A lone phenylalanine lay on a strand of the site examined here, a patch of helix, strand and loop on an AsnC family transcriptional regulator from Crocinitomicaceae. The binder was a helical minibinder of 66 residues. Every structure and binding outcome described below was computed, and none was measured.

Target sequence: MKELDKTDRKIIQILQNNSDLNTKQVAAQLDLTTTPVYERIKRLEREGVIEKYVAKVNAKKLGLNLLIYTHVSLKEHTKEFLANFERQVVSIDAVIECHHVSGEHDYLLKVLVKNMDDYRDFLTERLSKIKNIGNVHSSFVVSEIKKDGIYHN

Starting binder sequence: QEAEEIKRALAEAIEEFKEFLERRSNSDDDDEDDEIKFMFEYNVYIAYLQWLKALLRRAIAEERQQ

Each mutant was made from, and compared with, the best design up to that point, called the reference. All substitutions were in the binder, and residues of the target are identified as such. The first reference was the starting design, which could not be placed reliably on the target.

Lys37→Asn/Glu41→Pro/Ala47→Arg/Leu55→Ala reduced predicted binding. All four substitutions lay in the binder's second helix, and neither design had a pose certain enough for contacts to be assigned. Proline tends to disrupt a helix and may have contributed, but its effect was not isolated.

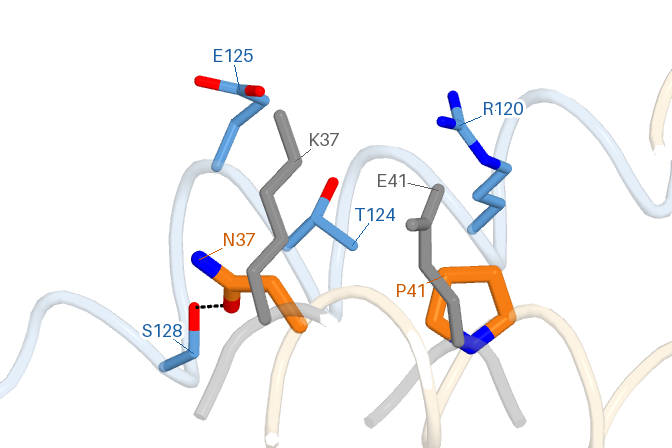
Glu41→Pro and Lys37→Asn are shown with the old side chains in gray, the new ones in orange, and target Arg120, Thr124, Glu125 and Ser128 in blue. These views use one predicted model apiece and draw its polar contacts as dashes; the text counts only contacts that most of the models share.

With Tyr45→Phe alone, predicted binding was essentially unchanged. The substitution removed a hydroxyl from the second helix while keeping the aromatic ring, and the binder's position on the target remained uncertain.

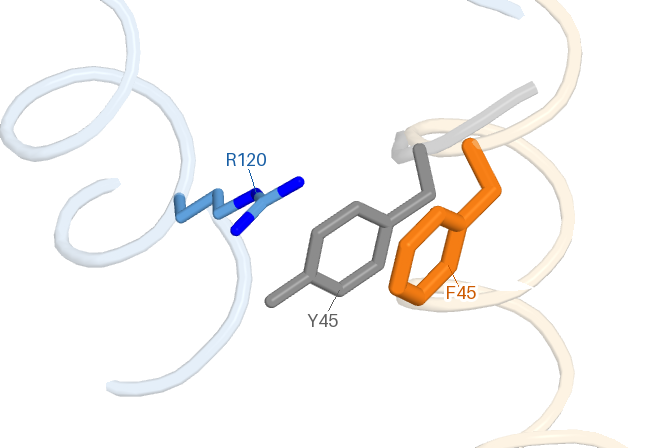
Tyr45→Phe is shown with target Arg120.

Ala47→His/Ala54→Ser/Leu55→Val/Arg58→Met lowered predicted binding. There was again no dependable pose to explain the result. Histidine, serine and valine all favor a helix less than the residues they replaced, so the second helix may have become less stable.

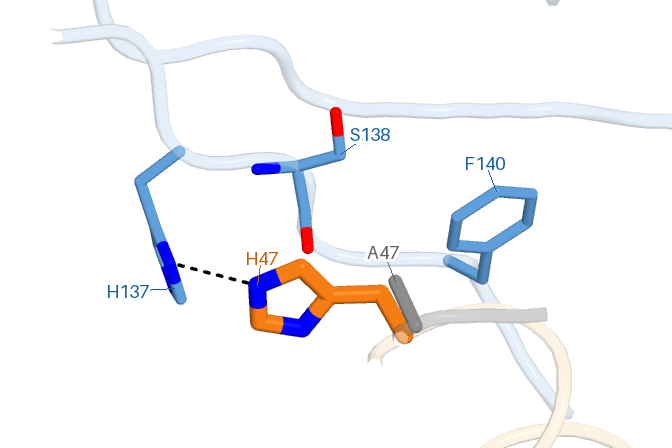
Ala47→His is shown with target His137, Ser138 and Phe140.

Predicted binding was also reduced by Phe40→Thr/Trp51→Thr. Two large aromatic side chains on the second helix gave way to small, polar, β-branched ones. The loss of nonpolar surface was a plausible cause, although no contacts could be trusted before or after.

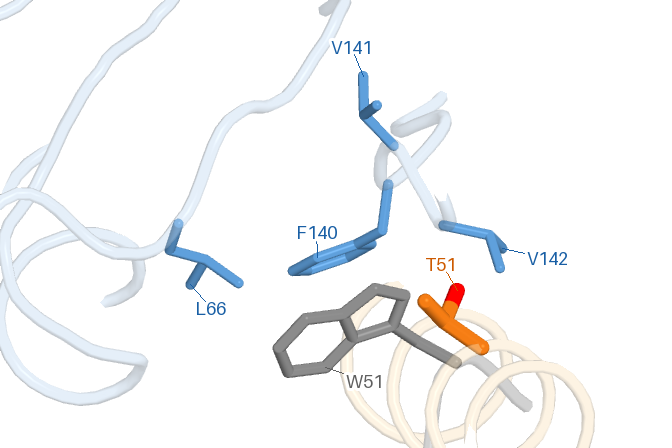
Trp51→Thr is shown with target Leu66, Phe140, Val141 and Val142.

The mutant Phe40→Arg/Glu41→Asp/Ala47→Ile/Leu55→Met was predicted to bind less well than the reference. Among its changes to the second helix, it exchanged an aromatic ring for a positive charge and shortened an acidic side chain. Its placement was unresolved, so the decline could not be traced to a contact.

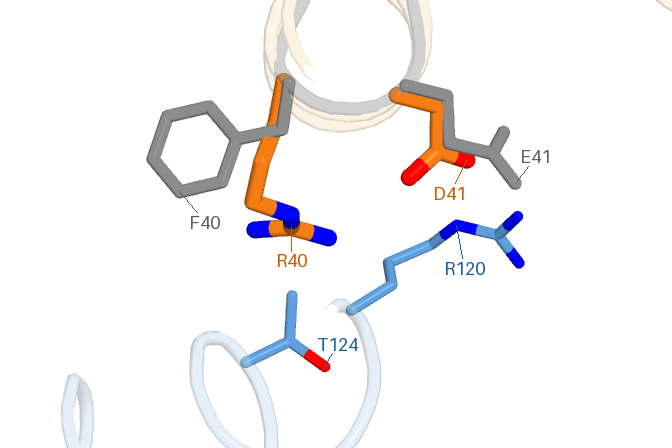
Phe40→Arg and Glu41→Asp are shown with target Arg120 and Thr124, with the old binder laid onto the new pose.

Phe40→Met/Tyr48→Ile/Ala54→Leu/Arg58→Ser left predicted binding about where it was. The second helix traded two aromatic residues for aliphatic ones, gained a leucine and lost a charge, without settling on the target. The starting design remained the reference.

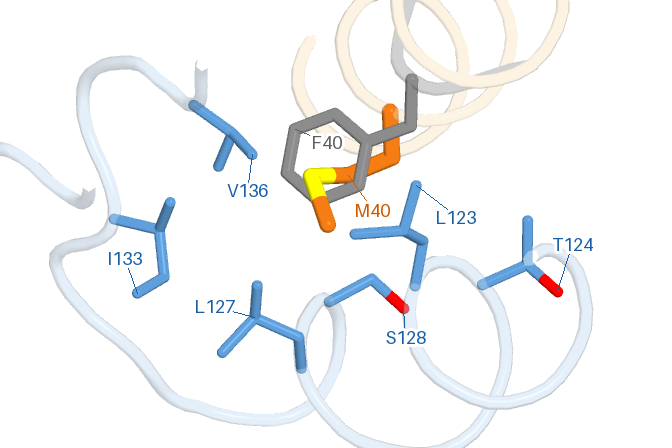
Phe40→Met is shown with target Leu123, Thr124, Leu127, Ser128, Ile133 and Val136.

Ile36→Leu/Phe40→Met/Tyr45→Phe/Trp51→Tyr greatly improved predicted binding. The binder now adopted a defined pose, with its second helix along the site. Met40 rested against target Leu123, Ser128 and Val136, a largely nonpolar surface between helix and strand to which a flexible side chain could adapt. Tyr51 lay on the hydrophobic cluster of target Leu66, Phe140, Val141 and Val142, a natural setting for an aromatic ring. Phe45 met the long side chain of target Arg120, while Leu36 only grazed target Ser128 and Gly134.

No single substitution could be credited. Phe45 and Met40 had each appeared in a mutant that brought no gain, which suggested that the improvement required Leu36, Tyr51 or some combination of the four. All four were carried forward in the new reference.

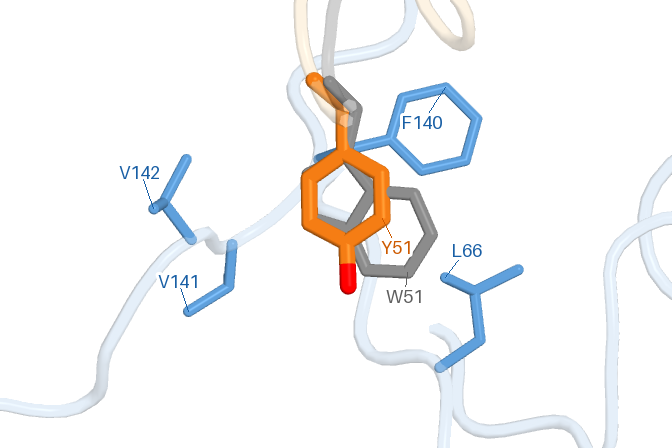
Trp51→Tyr is shown with target Leu66, Phe140, Val141 and Val142.

The modelled interface deteriorated sharply with Glu16→Asn/Glu32→Arg/Leu55→Phe/Arg58→Val. In the reference, Glu16 on the first helix formed a salt bridge with target Arg120, Leu55 lay against target Val142, and Arg58 both leaned on and hydrogen-bonded to target Ser143. Glu32 had no consistent partner on the target. The mutant lost its defined pose altogether, so the effects of the altered charges and of the bulkier residue at position 55 could not be separated.

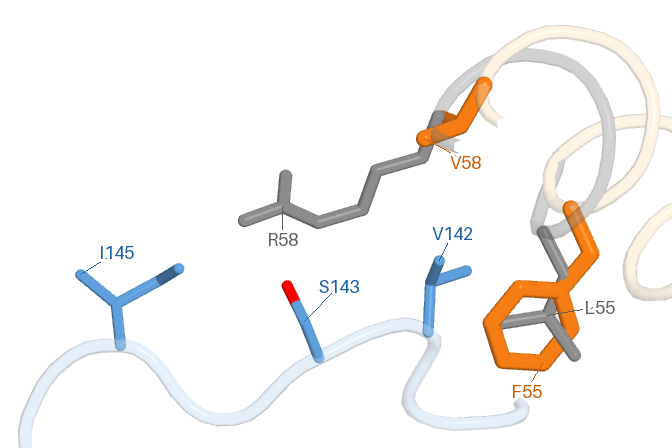
Arg58→Val and Leu55→Phe are shown with target Val142, Ser143 and Ile145.

Glu16→Leu/Glu32→Pro/Met40→Ser/Arg58→Lys reduced predicted binding. Leu16 could not keep the salt bridge to target Arg120, and Lys58 merely brushed target Val142 and Ser143, without the former hydrogen bond. Pro32, like the glutamate before it, made no lasting contact. Ser40 gave up the methionine's packing against target Leu123, Ser128 and Val136, and the binder's Val44 also came away from target Phe140. Serine was probably too short and polar for position 40, although the other substitutions may have shared in the loss.

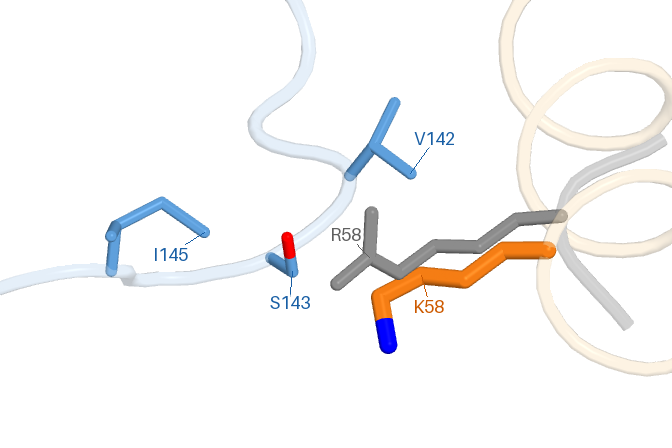
Arg58→Lys is shown with target Val142, Ser143 and Ile145.

The single substitution Val44→Ala produced a large improvement in predicted binding. Valine, midway along the second helix, had touched target Met116, Tyr119, Leu123 and Phe140, whereas alanine reached only target Tyr119. Elsewhere, the binder's Glu41 gained a salt bridge to target Arg120, and its Arg58 stopped packing against target Ser143 but kept the hydrogen bond.

A likely reading was that the target left little room at this position, and that the valine's wider contacts reflected crowding. Alanine may have let the helix seat more comfortably, and it is also the better helix former. This mutant became the reference.

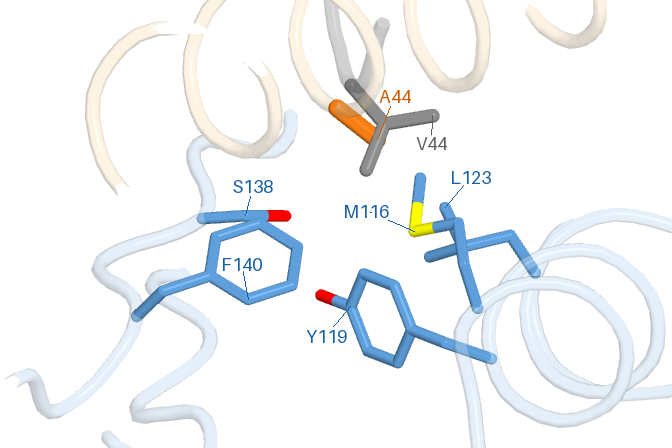
Val44→Ala is shown with target Met116, Tyr119, Leu123, Ser138 and Phe140.

Glu5→Arg/Arg58→Gln made no appreciable difference to predicted binding. Position 5, on the first helix, had no stable contact with the target with either charge. Gln58 lost the hydrogen bond to target Ser143 and only skimmed that residue and target Val142, while the binder's Lys37 no longer rested on target Thr124. Neither lost interaction appeared essential, and the reference was retained.

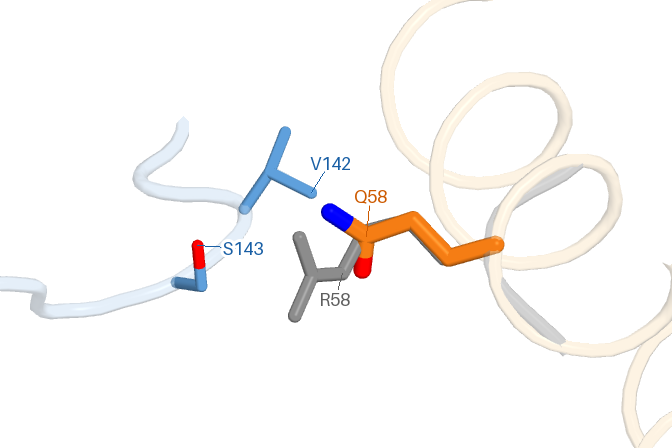
Arg58→Gln is shown with target Val142 and Ser143.

With Leu36→Tyr/Lys37→Tyr, the modelled interface deteriorated. In the reference, Leu36 lay against target Ile133 and Lys37 against target Thr124. Both tyrosines settled on target Ser128 instead, and the binder's Met40 lost its packing with target Leu127. The two rings may have been too bulky for this end of the site, exchanging well-matched aliphatic contacts for contact with a small polar residue.

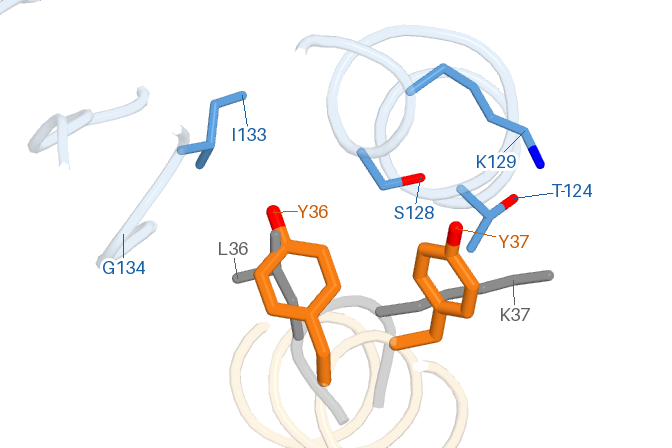
Leu36→Tyr and Lys37→Tyr are shown with target Thr124, Ser128, Lys129, Ile133 and Gly134.

Tyr48→Lys/Ala54→Val strongly reduced predicted binding. The contacts alone did not explain this: Lys48 still met target Met116 and Phe140, Val54 still met target Val142, and the binder's Arg58 gained packing against that same valine. One possibility was that a charged amine suited the target's methionine and phenylalanine far less than an aromatic ring had. Another was that the branched valine fitted poorly where alanine had sat.

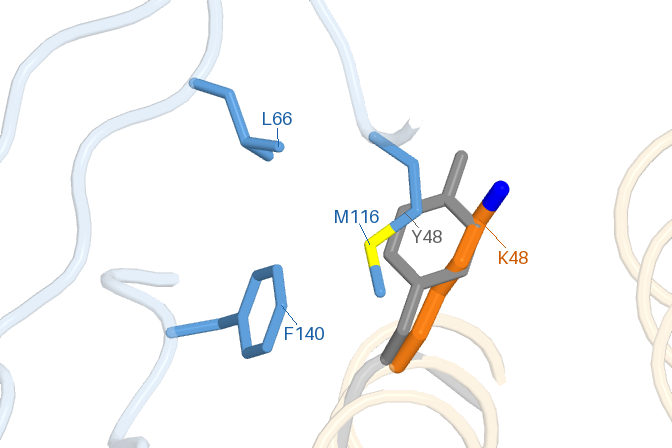
Tyr48→Lys is shown with target Leu66, Met116 and Phe140.

Predicted binding was practically unaltered by Glu4→Ala. Neither side chain engaged the target from this position near the start of the first helix, consistent with the neutral result. The substitution was not kept.

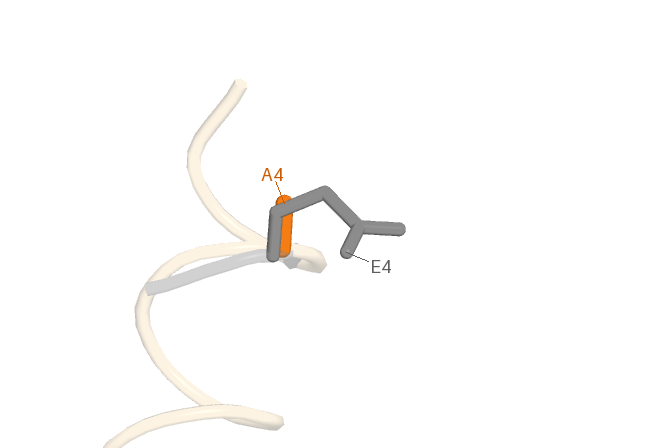
Glu4→Ala is shown, with no target residue close enough to be drawn.

Phe20→Met/Ala44→Val/Tyr51→His/Ala54→Ile caused a large drop in predicted binding. Val44 again met target Met116, Tyr119, Leu123 and Phe140. The smaller, more polar His51 kept contact with target Phe140 and Val142 but lost the tyrosine's reach to target Leu66 and Val141. Ile54 stayed on target Val142, and Met20, on the first helix, lost the phenylalanine's faint contact with target Arg120.

Elsewhere in the binder, Leu36 parted from target Ile133, while Glu16 gained a salt bridge to target Arg120 and Arg58 gained packing on target Val142. The earlier comparison at position 44 made valine a probable contributor to the decline, and the poorer coverage at position 51 may have added to it.

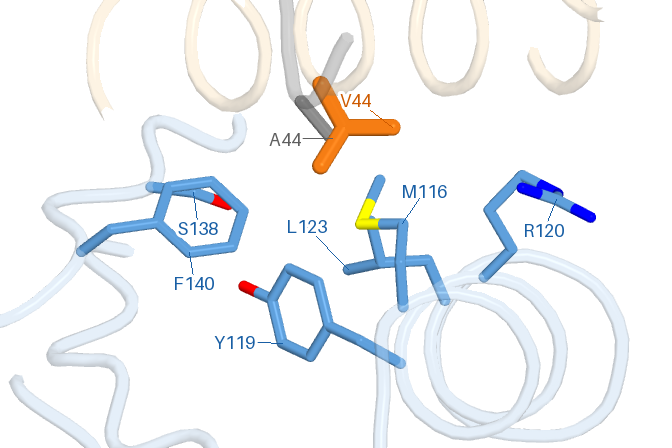
Ala44→Val is shown with target Met116, Tyr119, Arg120, Leu123, Ser138 and Phe140.

The modelled interface improved with Met39→Arg/Asn43→Asp. Met39 had made no persistent contact, and Asn43 had only just reached target Val136. From the same positions on the second helix, Arg39 hydrogen-bonded to the backbone of target Gly134, and Asp43 to the backbone of target Ser138. Asp43 also rested against target His137 and formed a hydrogen bond with it, while the binder's Lys37 loosened its contact with target Thr124.

The target strand apparently offered free polar groups, which arginine could satisfy as a donor and aspartate as an acceptor. The two substitutions were not tested separately, and both entered the reference.

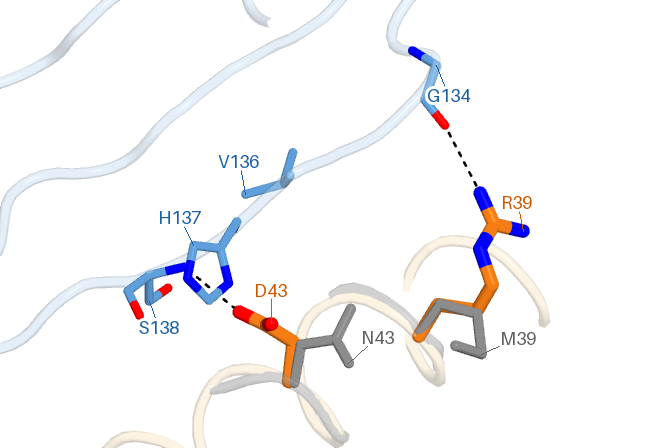
Asn43→Asp and Met39→Arg are shown with target Gly134, Val136, His137 and Ser138.

Lys37→Asp/Arg39→Asn/Ala44→Leu/Leu55→Val greatly reduced predicted binding. The shorter Asn39 lost the hydrogen bond to the backbone of target Gly134. Leu44 contacted target Met116, Tyr119, Arg120, Leu123 and Phe140, where alanine had met only the tyrosine, and the binder's Met40 came off target Leu127. Positions 37 and 55 were marginal contacts both before and after.

Two like-charge pairings also disappeared, binder Glu16 with target Asp117 and binder Arg23 with target Arg120, but any relief was outweighed. Crowding at position 44 would agree with the results for valine, although the lost hydrogen bond could also have mattered.

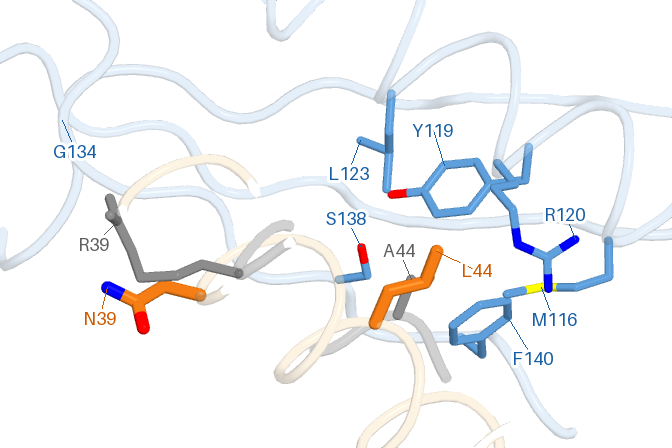
Ala44→Leu and Arg39→Asn are shown with target Met116, Tyr119, Arg120, Leu123, Gly134, Ser138 and Phe140.

The best design overall carried Ile36→Leu/Met39→Arg/Phe40→Met/Asn43→Asp/Val44→Ala/Tyr45→Phe/Trp51→Tyr. Its interface was modelled with confidence, and its predicted binding was far better than that of the starting design.

Final binder sequence: QEAEEIKRALAEAIEEFKEFLERRSNSDDDDEDDELKFRMEYDAFIAYLQYLKALLRRAIAEERQQ

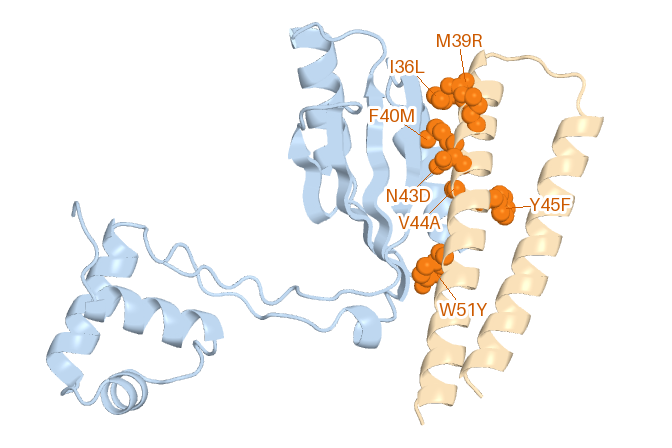
The whole final complex is shown with the target in pale blue, the binder in pale orange, and the side chains that differ from the start as orange spheres.

Taken together, the predictions favored a binder that laid one helix across the site, with a very small residue at its center and larger hydrophobic ones on either side. The clearest evidence was for alanine at position 44, facing target Tyr119, the only gain isolated by a single substitution. On one side, the preferred residues were aliphatic: Leu36 against target Ile133, and Met40 against target Leu123, Leu127 and Val136. On the other they were aromatic, with Tyr48 and Tyr51 covering the patch around target Leu66 and Phe140, accompanied by the small Ala47 and Ala54.

Along the flanks, the models favored a hydrogen-bond donor at position 39 and an acceptor at position 43 for the target strand from Gly134 to Ser138, with the binder's Glu41 and Phe45 engaging target Arg120. Positions 4, 5 and 58 tolerated change. The predictions argued chiefly against a larger side chain at position 44. Less certainly, because these substitutions came in groups, they also argued against a small polar residue at 40, a positive charge at 48, a smaller ring at 51, β-branched residues at 54, and paired aromatic rings at 36 and 37.